Minibinder variants against a carboxymuconolactone decarboxylase-like protein

The surface that the binder covers is built from several helices and their neighboring loops, with aromatic and aliphatic side chains lying among charged and polar ones. It belongs to a carboxymuconolactone decarboxylase-like domain-containing protein from Gammaproteobacteria. The binder is a helical miniprotein of 67 residues.

Target sequence: MKHIPLLEKDDIEDPEFKEFWENYRFDLALFHVWAHVPKAFKAYTAFNRTIWEEEEDGFPMLLKEMAVVQASVLGNSSYEWGNHGASMVRRGGTQEQLDALIAGEADSDLFDDTEKLVIKFATEVVIDAKPSEETLTAMAELYSNKQISQLVWAICAYMTNSRFANLGGCELGDDEDYGMFSLGRKT

Starting binder sequence: SKGKRELTDEEYDELVVMFNEYMRAWEKMIKEGTPEAKAAHDAALKAVTGKYPSAYEDAEMALEVLV

This is the structural model for those sequences.
Amino acid sequence: MKHIPLLEKDDIEDPEFKEFWENYRFDLALFHVWAHVPKAFKAYTAFNRTIWEEEEDGFPMLLKEMAVVQASVLGNSSYEWGNHGASMVRRGGTQEQLDALIAGEADSDLFDDTEKLVIKFATEVVIDAKPSEETLTAMAELYSNKQISQLVWAICAYMTNSRFANLGGCELGDDEDYGMFSLGRKT
Amino acid sequence: SKGKRELTDEEYDELVVMFNEYMRAWEKMIKEGTPEAKAAHDAALKAVTGKYPSAYEDAEMALEVLV
Repeated sequence: MKHIPLLEKDDIEDPEFKEFWENYRFDLALFHVWAHVPKAFKAYTAFNRTIWEEEEDGFPMLLKEMAVVQASVLGNSSYEWGNHGASMVRRGGTQEQLDALIAGEADSDLFDDTEKLVIKFATEVVIDAKPSEETLTAMAELYSNKQISQLVWAICAYMTNSRFANLGGCELGDDEDYGMFSLGRKT
Repeated sequence: SKGKRELTDEEYDELVVMFNEYMRAWEKMIKEGTPEAKAAHDAALKAVTGKYPSAYEDAEMALEVLV
């Protein structure tokens, strides 16, 4: 067995969960991995939405996307770095910056000192399970404890999401109707 | 389901096609890394954002919060 099977909506026995899933505006391959555990699916999708709620005193959204892309690259998930790479560029990153992250070249002159610090922070959280004292001290000079906590929530969530995408064999280009549905219509 | 966006059914169907073409071109650019794949991506992005800028933005934001 190379991957666990993607759960099909027609195999769902619980009518409440079936209705919950049918009311989503998107039908993503990752949902078919999460759906094996309905309570976790419901709670985790609600949690994921909080990561992208913009707040005036929150961690800056473009830098958050850069960290999420880095975490997804380190997690070997083309599904996640593909989707969040597009979001990073939409929010003002460059295609060249994204290409550099995918290539493992995060210490490129394409990134300013703040971007490099955030990408390094994400790398240390993913690889070392904790930022070094030096990196955390530099982050604390720029960001509040709330902002740093929001960033760590995002990094760890996309470590989780990348691992589930890998468990189900989700890759960039595997969704036929990727990120697009009628708003309440499904083909 | 839905209120439809302000788009007609025909416009919405076109948006779905154009957004999916953009996403496939983006994937091809990343996987292949050729100038031809980059040019195709840039043209597809320009087409969807030029014709449906608000709906493109809404689709990208919805994808961001779900994946």

All structures here are computed, and the effects on binding are estimates that no experiment has checked. Each mutant is made from the running best and compared with it, beginning with the starting design.

1. Tyr56→Arg, in the binder's third helix, is predicted to weaken binding. An aromatic ring gives way to a flexible, positively charged side chain. Neither the starting design nor the mutant can be placed reliably on the target, so contacts cannot explain the result. Tyr56 stays.

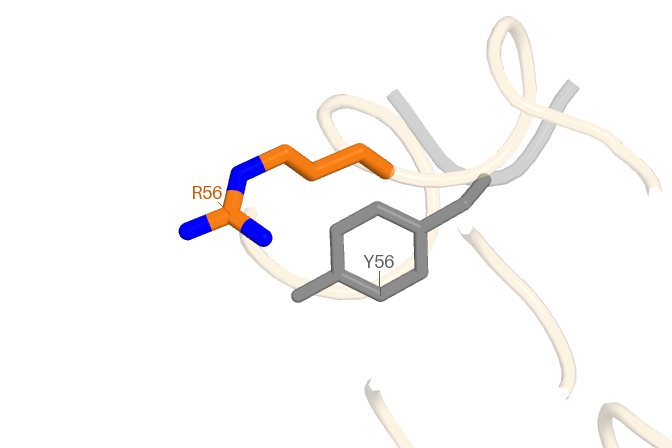
Tyr56→Arg, with the old binder laid onto the new pose, the old side chain in gray and the new one in orange; target residues, blue in close-ups, are too distant to appear. In every panel, a dashed line is a polar contact in that particular model; a bond that most other predictions lack is treated as absent in the text.

2. Glu57→Asp, at the next position of that helix, is inferior by the score. Aspartate keeps the negative charge but has a shorter reach and generally favors a helix less. Either could matter, although the binding geometry is too uncertain to tell. The binder keeps Glu57.

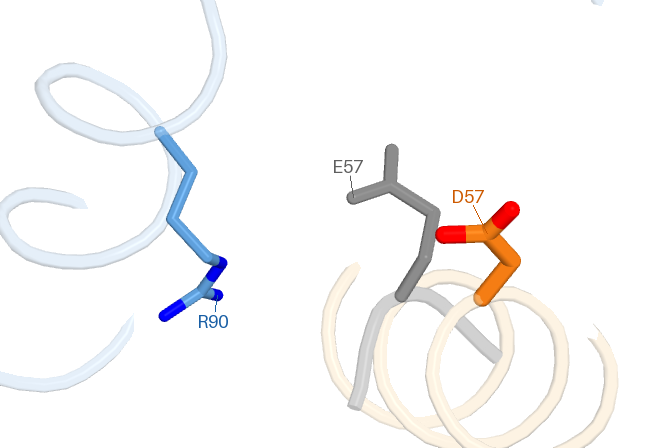
Glu57→Asp, shown with target Arg90.

3. Glu60→Phe + Leu63→Glu is predicted to destabilize the complex. The pair makes one site in the binder's third helix hydrophobic and puts a charge about a turn further along. With no dependable docking arrangement and two changes at once, the loss cannot be assigned to either. Both are dropped.

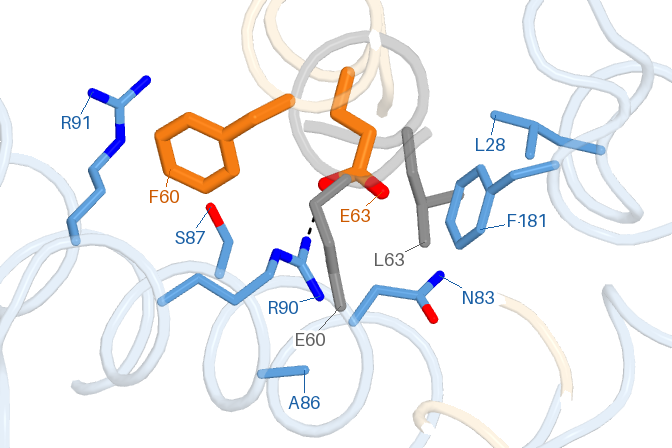
Glu60→Phe + Leu63→Glu, among target residues including Leu28, Asn83, Arg90 and Phe181.

4. Ile30→Asn, late in the binder's first helix, is predicted to diminish binding. Replacing a branched hydrocarbon with an amide removes nonpolar surface that could be buried. That is only a possible cause, because the position of the binder is unresolved in both versions. Ile30 is retained.

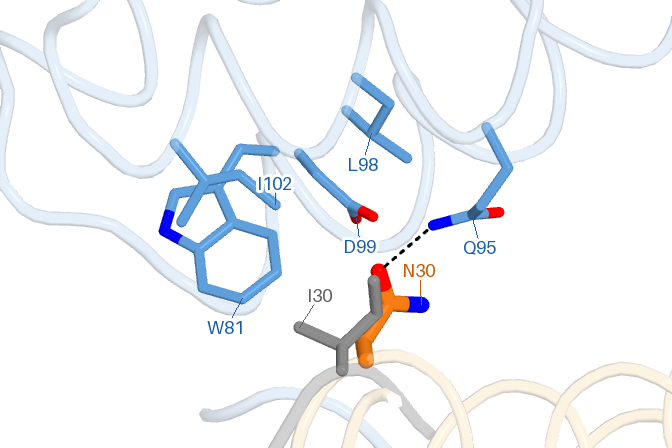
Ile30→Asn, with target Trp81, Gln95, Leu98, Asp99 and Ile102.

5. Asp13→Trp, early in the first helix, gives a mutant that is predicted to bind more weakly. A large ring generally helps only where it has a surface to lie against. The models offer no trustworthy contacts for either side chain, so the cause remains open, and Asp13 stays.

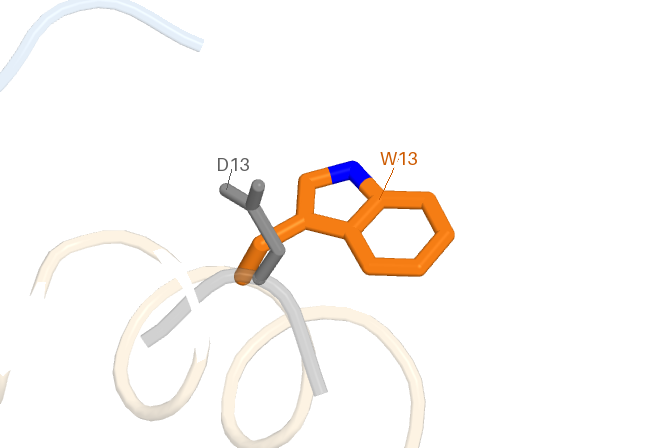
Asp13→Trp, with the old binder laid onto the new pose and no target residue near enough to draw.

6. Phe19→Leu + Glu64→Leu is inferior by the score. The binder loses an aromatic ring from its first helix and a negative charge from its third. Its placement is again uncertain, and the two effects cannot be separated. The starting design remains the running best.

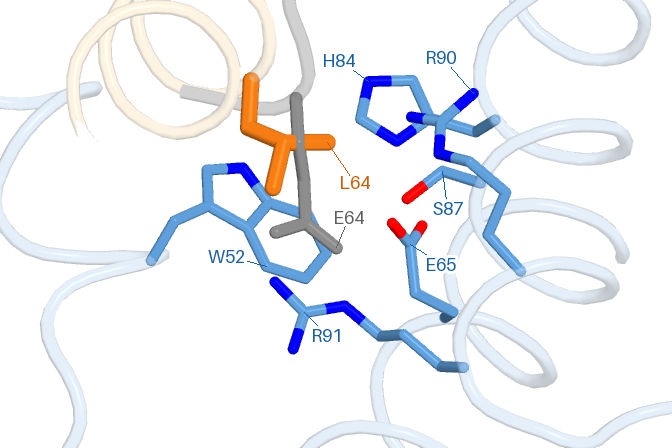
Glu64→Leu, with target Trp52, Glu65, His84, Ser87, Arg90 and Arg91.

7. Met23→Arg, in the first helix, is predicted to strengthen binding. The methionine version has no well-defined position on the target, whereas the mutant does: binder Arg23 hydrogen-bonds to target Asn83 and rests against target Met180. Arginine combines a hydrocarbon stem with a tip rich in hydrogen-bond donors, which plausibly suits a site offering both a nonpolar and a polar partner. This mutant becomes the running best.

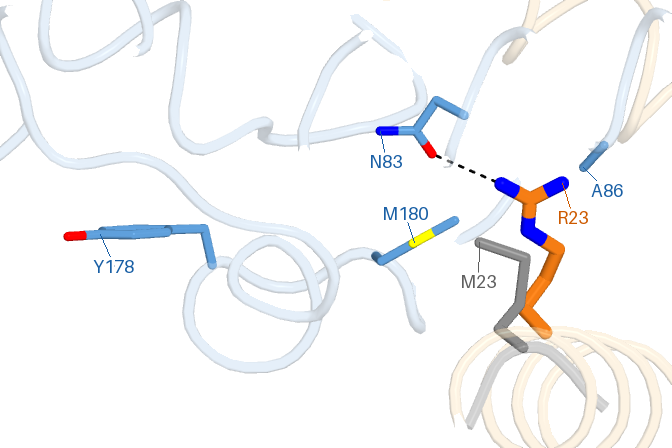
Met23→Arg, with target Asn83, Ala86, Tyr178 and Met180.

8. Ala62→Glu, in the third helix, is predicted to boost binding greatly. The alanine simply touches target Arg25. Glutamate keeps that contact, forms a salt bridge with the same arginine and also reaches target Phe26. The likely lesson is that a small side chain beside a charged target residue can leave room for a longer one of opposite charge. Glu62 is carried forward.

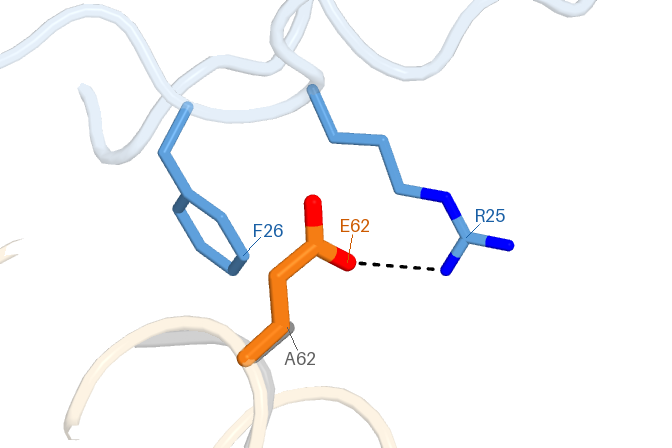
Ala62→Glu, beside target Arg25 and Phe26.

9. Glu27→Asn, in the first helix, is predicted to stabilize the complex. The glutamate lies against target Leu172, while asparagine touches both Leu172 and Gly173 and hydrogen-bonds to target Glu176. An amide can donate a hydrogen bond to a carboxylate that another acid would repel, which may explain the preference. Elsewhere, binder Asn20 gains a hydrogen bond to the backbone of target Gly179, binder Glu57 forms a salt bridge with target Arg90, and the backbone of binder Asp58 bonds to target Arg25. Asn27 joins the running best.

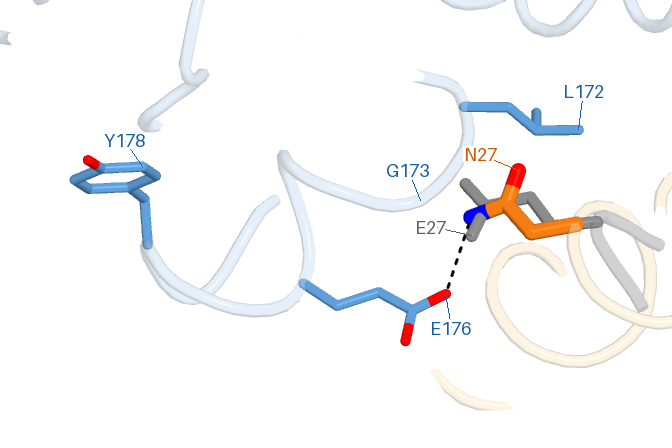
Glu27→Asn, with target Leu172, Gly173, Glu176 and Tyr178.

10. Val65→Ala, near the end of the third helix, leaves predicted binding about the same. Valine contacts target Arg49 and Trp52, and the smaller alanine here reaches only Trp52. The extra bulk of valine therefore seems to contribute little. The running best keeps Val65.

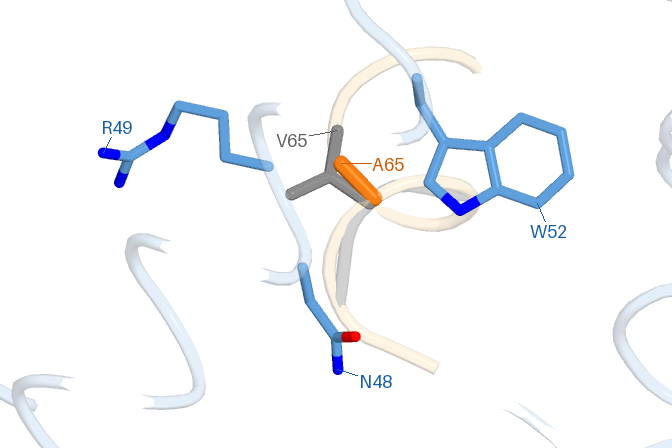
Val65→Ala, with target Asn48, Arg49 and Trp52.

11. Asn20→Phe, in the first helix, is predicted to weaken binding. Asparagine hydrogen-bonds to the backbone of target Gly179 and Phe181 while fitting against Met180 and Phe181. The new ring touches target Glu176 and Phe181 but cannot make those bonds. Binder Leu15 and Val16 also lose contact with target Phe181, and the backbone of binder Asp58 loses its bond to target Arg25. Hydrophobic bulk appears to be a poor substitute for a small polar group matched to a loop's backbone, and Asn20 stays.

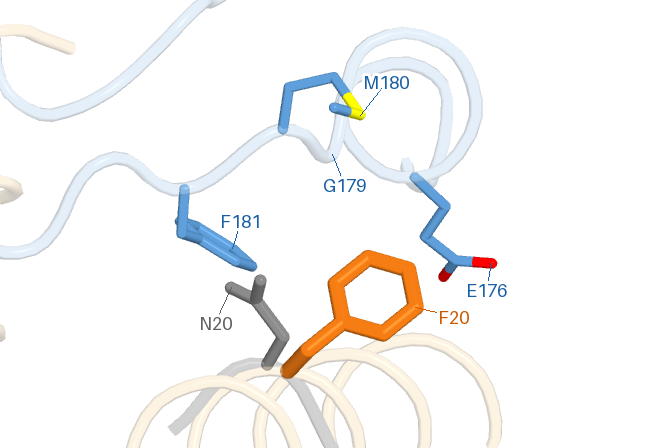
Asn20→Phe, with target Glu176, Gly179, Met180 and Phe181.

12. Glu60→Lys, in the third helix, is predicted to destabilize the complex severely. Both side chains lie against target Arg90, so the mutation sets one positive charge beside another, and repulsion is a reasonable inference. The changes also spread: binder Asn20 loses its bond to the backbone of target Gly179, and binder Leu63 and Glu64 lose contact with target Leu28 and Glu65, respectively. A new salt bridge between binder Arg23 and target Asp175 evidently does not compensate. The mutation is discarded.

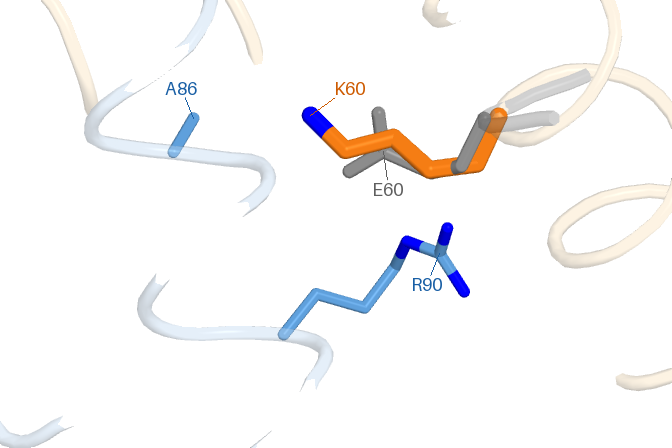
Glu60→Lys, with target Ala86 and Arg90.

13. Leu63→Tyr, in the third helix, is roughly level with the running best by the score. Both side chains nestle against target Phe26 and Leu28, and tyrosine adds a hydrogen bond to target Asp175. An added bond need not bring a net gain, perhaps because both partners must give up bonds to water to form it. Leu63 is retained.

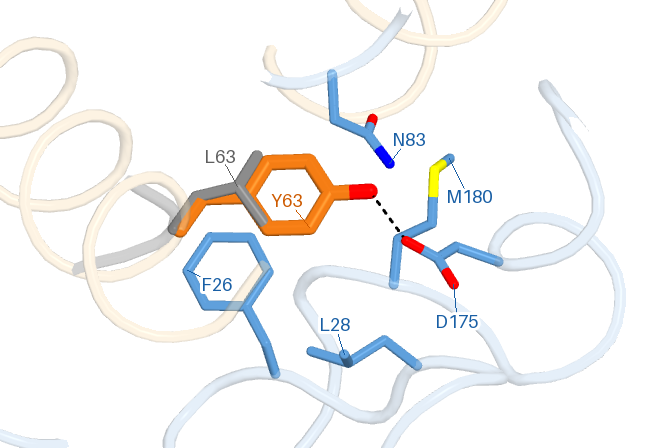
Leu63→Tyr, with target Phe26, Leu28, Asn83, Asp175 and Met180.

14. Lys4→Leu + Val65→Ala gives a mutant that is predicted to bind more tightly. In the binder's N-terminal loop, Lys4 has no lasting contact with the target, whereas Leu4 leans on target Arg25. Binder Ala65 touches target Arg49 and Trp52, as valine does. Binder Tyr12 gains a hydrogen bond to target Arg25, and the backbone of binder Val67 gains bonds to target His84 and Tyr158. In exchange, binder Asp58 and Glu62 lose hydrogen bonds with target Arg25, and Glu62 no longer touches target Phe26. Since Val65→Ala alone is neutral in mutant 10, the gain probably comes from Leu4 or from the combination. Leucine may help by offering nonpolar surface to the arginine's stem while removing a positive charge. Both mutations are carried forward.

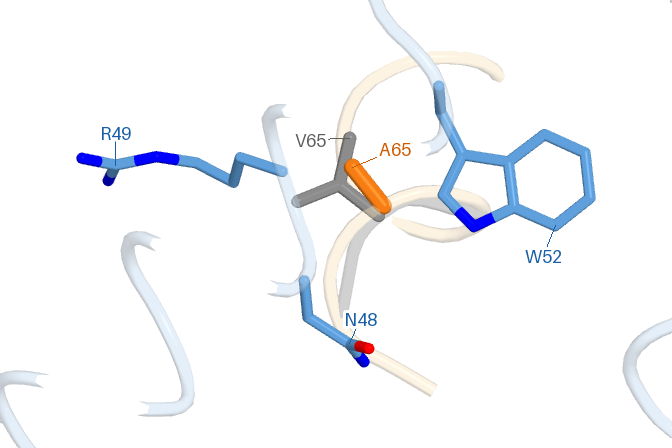
Val65→Ala in the double mutant, with target Asn48, Arg49 and Trp52.

15. Leu4→Val + Arg5→Asp, both in the N-terminal loop, makes little difference to predicted binding. Valine preserves the contact with target Arg25, and aspartate turns a close approach of like charges into a salt bridge with that residue. Binder Tyr12 gains a hydrogen bond to the backbone of target Leu183, while binder Glu62 recovers its bond to the backbone of target Arg25 and its contact with target Phe26. These changes look favorable, so the contacts do not explain the flat outcome. Neither mutation is kept.

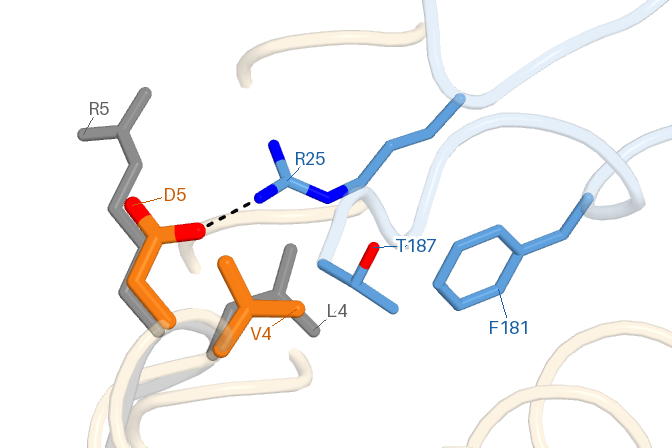
Leu4→Val + Arg5→Asp, with target Arg25, Phe181 and Thr187.

16. Glu60→Asn, in the third helix, leaves the predicted stability of the complex essentially unchanged. Asparagine lies against target Arg90 just as glutamate does. Read alongside mutant 12, this suggests that the position can do without a negative charge but tolerates a positive one poorly. Mutant 3 says little about phenylalanine here, because it also changes binder Leu63. Glu60 stays.

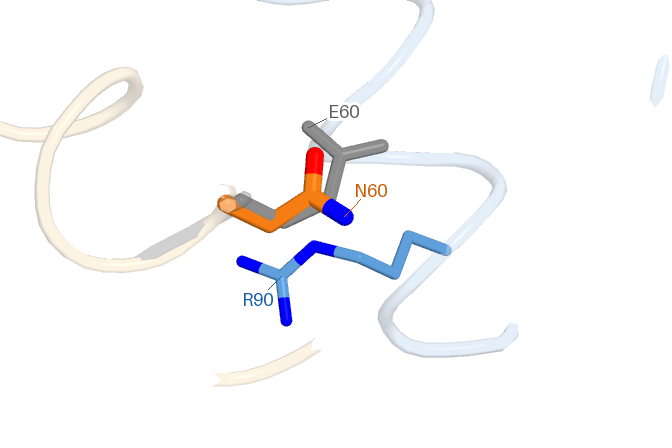
Glu60→Asn, beside target Arg90.

The best design overall is mutant 14, which carries Lys4→Leu + Met23→Arg + Glu27→Asn + Ala62→Glu + Val65→Ala. It is predicted to bind far more tightly than the starting design, and its interface is modeled with confidence.

Final binder sequence: SKGLRELTDEEYDELVVMFNEYRRAWNKMIKEGTPEAKAAHDAALKAVTGKYPSAYEDAEMELEALV

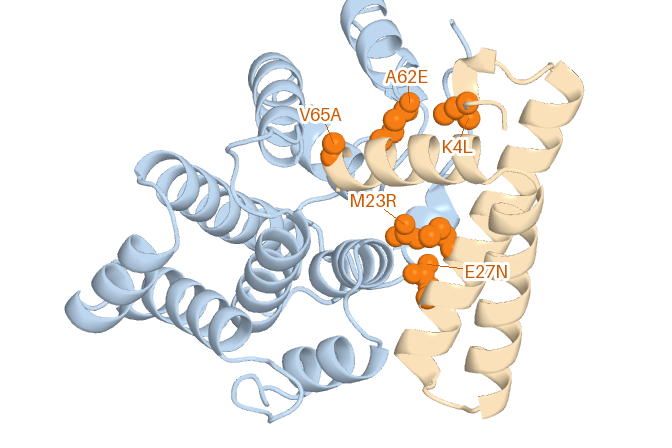
The whole final complex, with the target in pale blue, the binder in pale orange and the side chains that differ from the start as orange spheres.

Against this target, the predictions favor a binder that engages mainly through its first and third helices. The middle of the first helix calls for polar side chains with specific partners: asparagine at position 20 for the backbone of target Gly179 and Phe181, arginine at 23 for target Asn83, and a neutral amide at 27 for target Glu176. Nonpolar contacts flank them in the model, although most are not tested individually. Binder Tyr12, Leu15, Val16 and Phe19 gather around target Phe181, binder Trp26 covers target Val89 and Leu98, and binder Ile30 meets target Trp81 and Leu172.

Along the third helix, the predictions favor acids facing the target's arginines, most clearly binder Glu62 with target Arg25. Binder Glu57 and Glu64 also pair with target Arg90, and Glu64 with target Arg91. Binder position 60 accepts glutamate or asparagine, 63 accepts leucine or tyrosine, and 65 accepts valine or alanine, while a nonpolar side chain appears useful at loop position 4. The changes to avoid, by these predictions, are a bulky ring at binder position 13 or 20, a polar amide at 30, arginine at 56, a shortened acid at 57 and, above all, a positive charge at 60, next to target Arg90.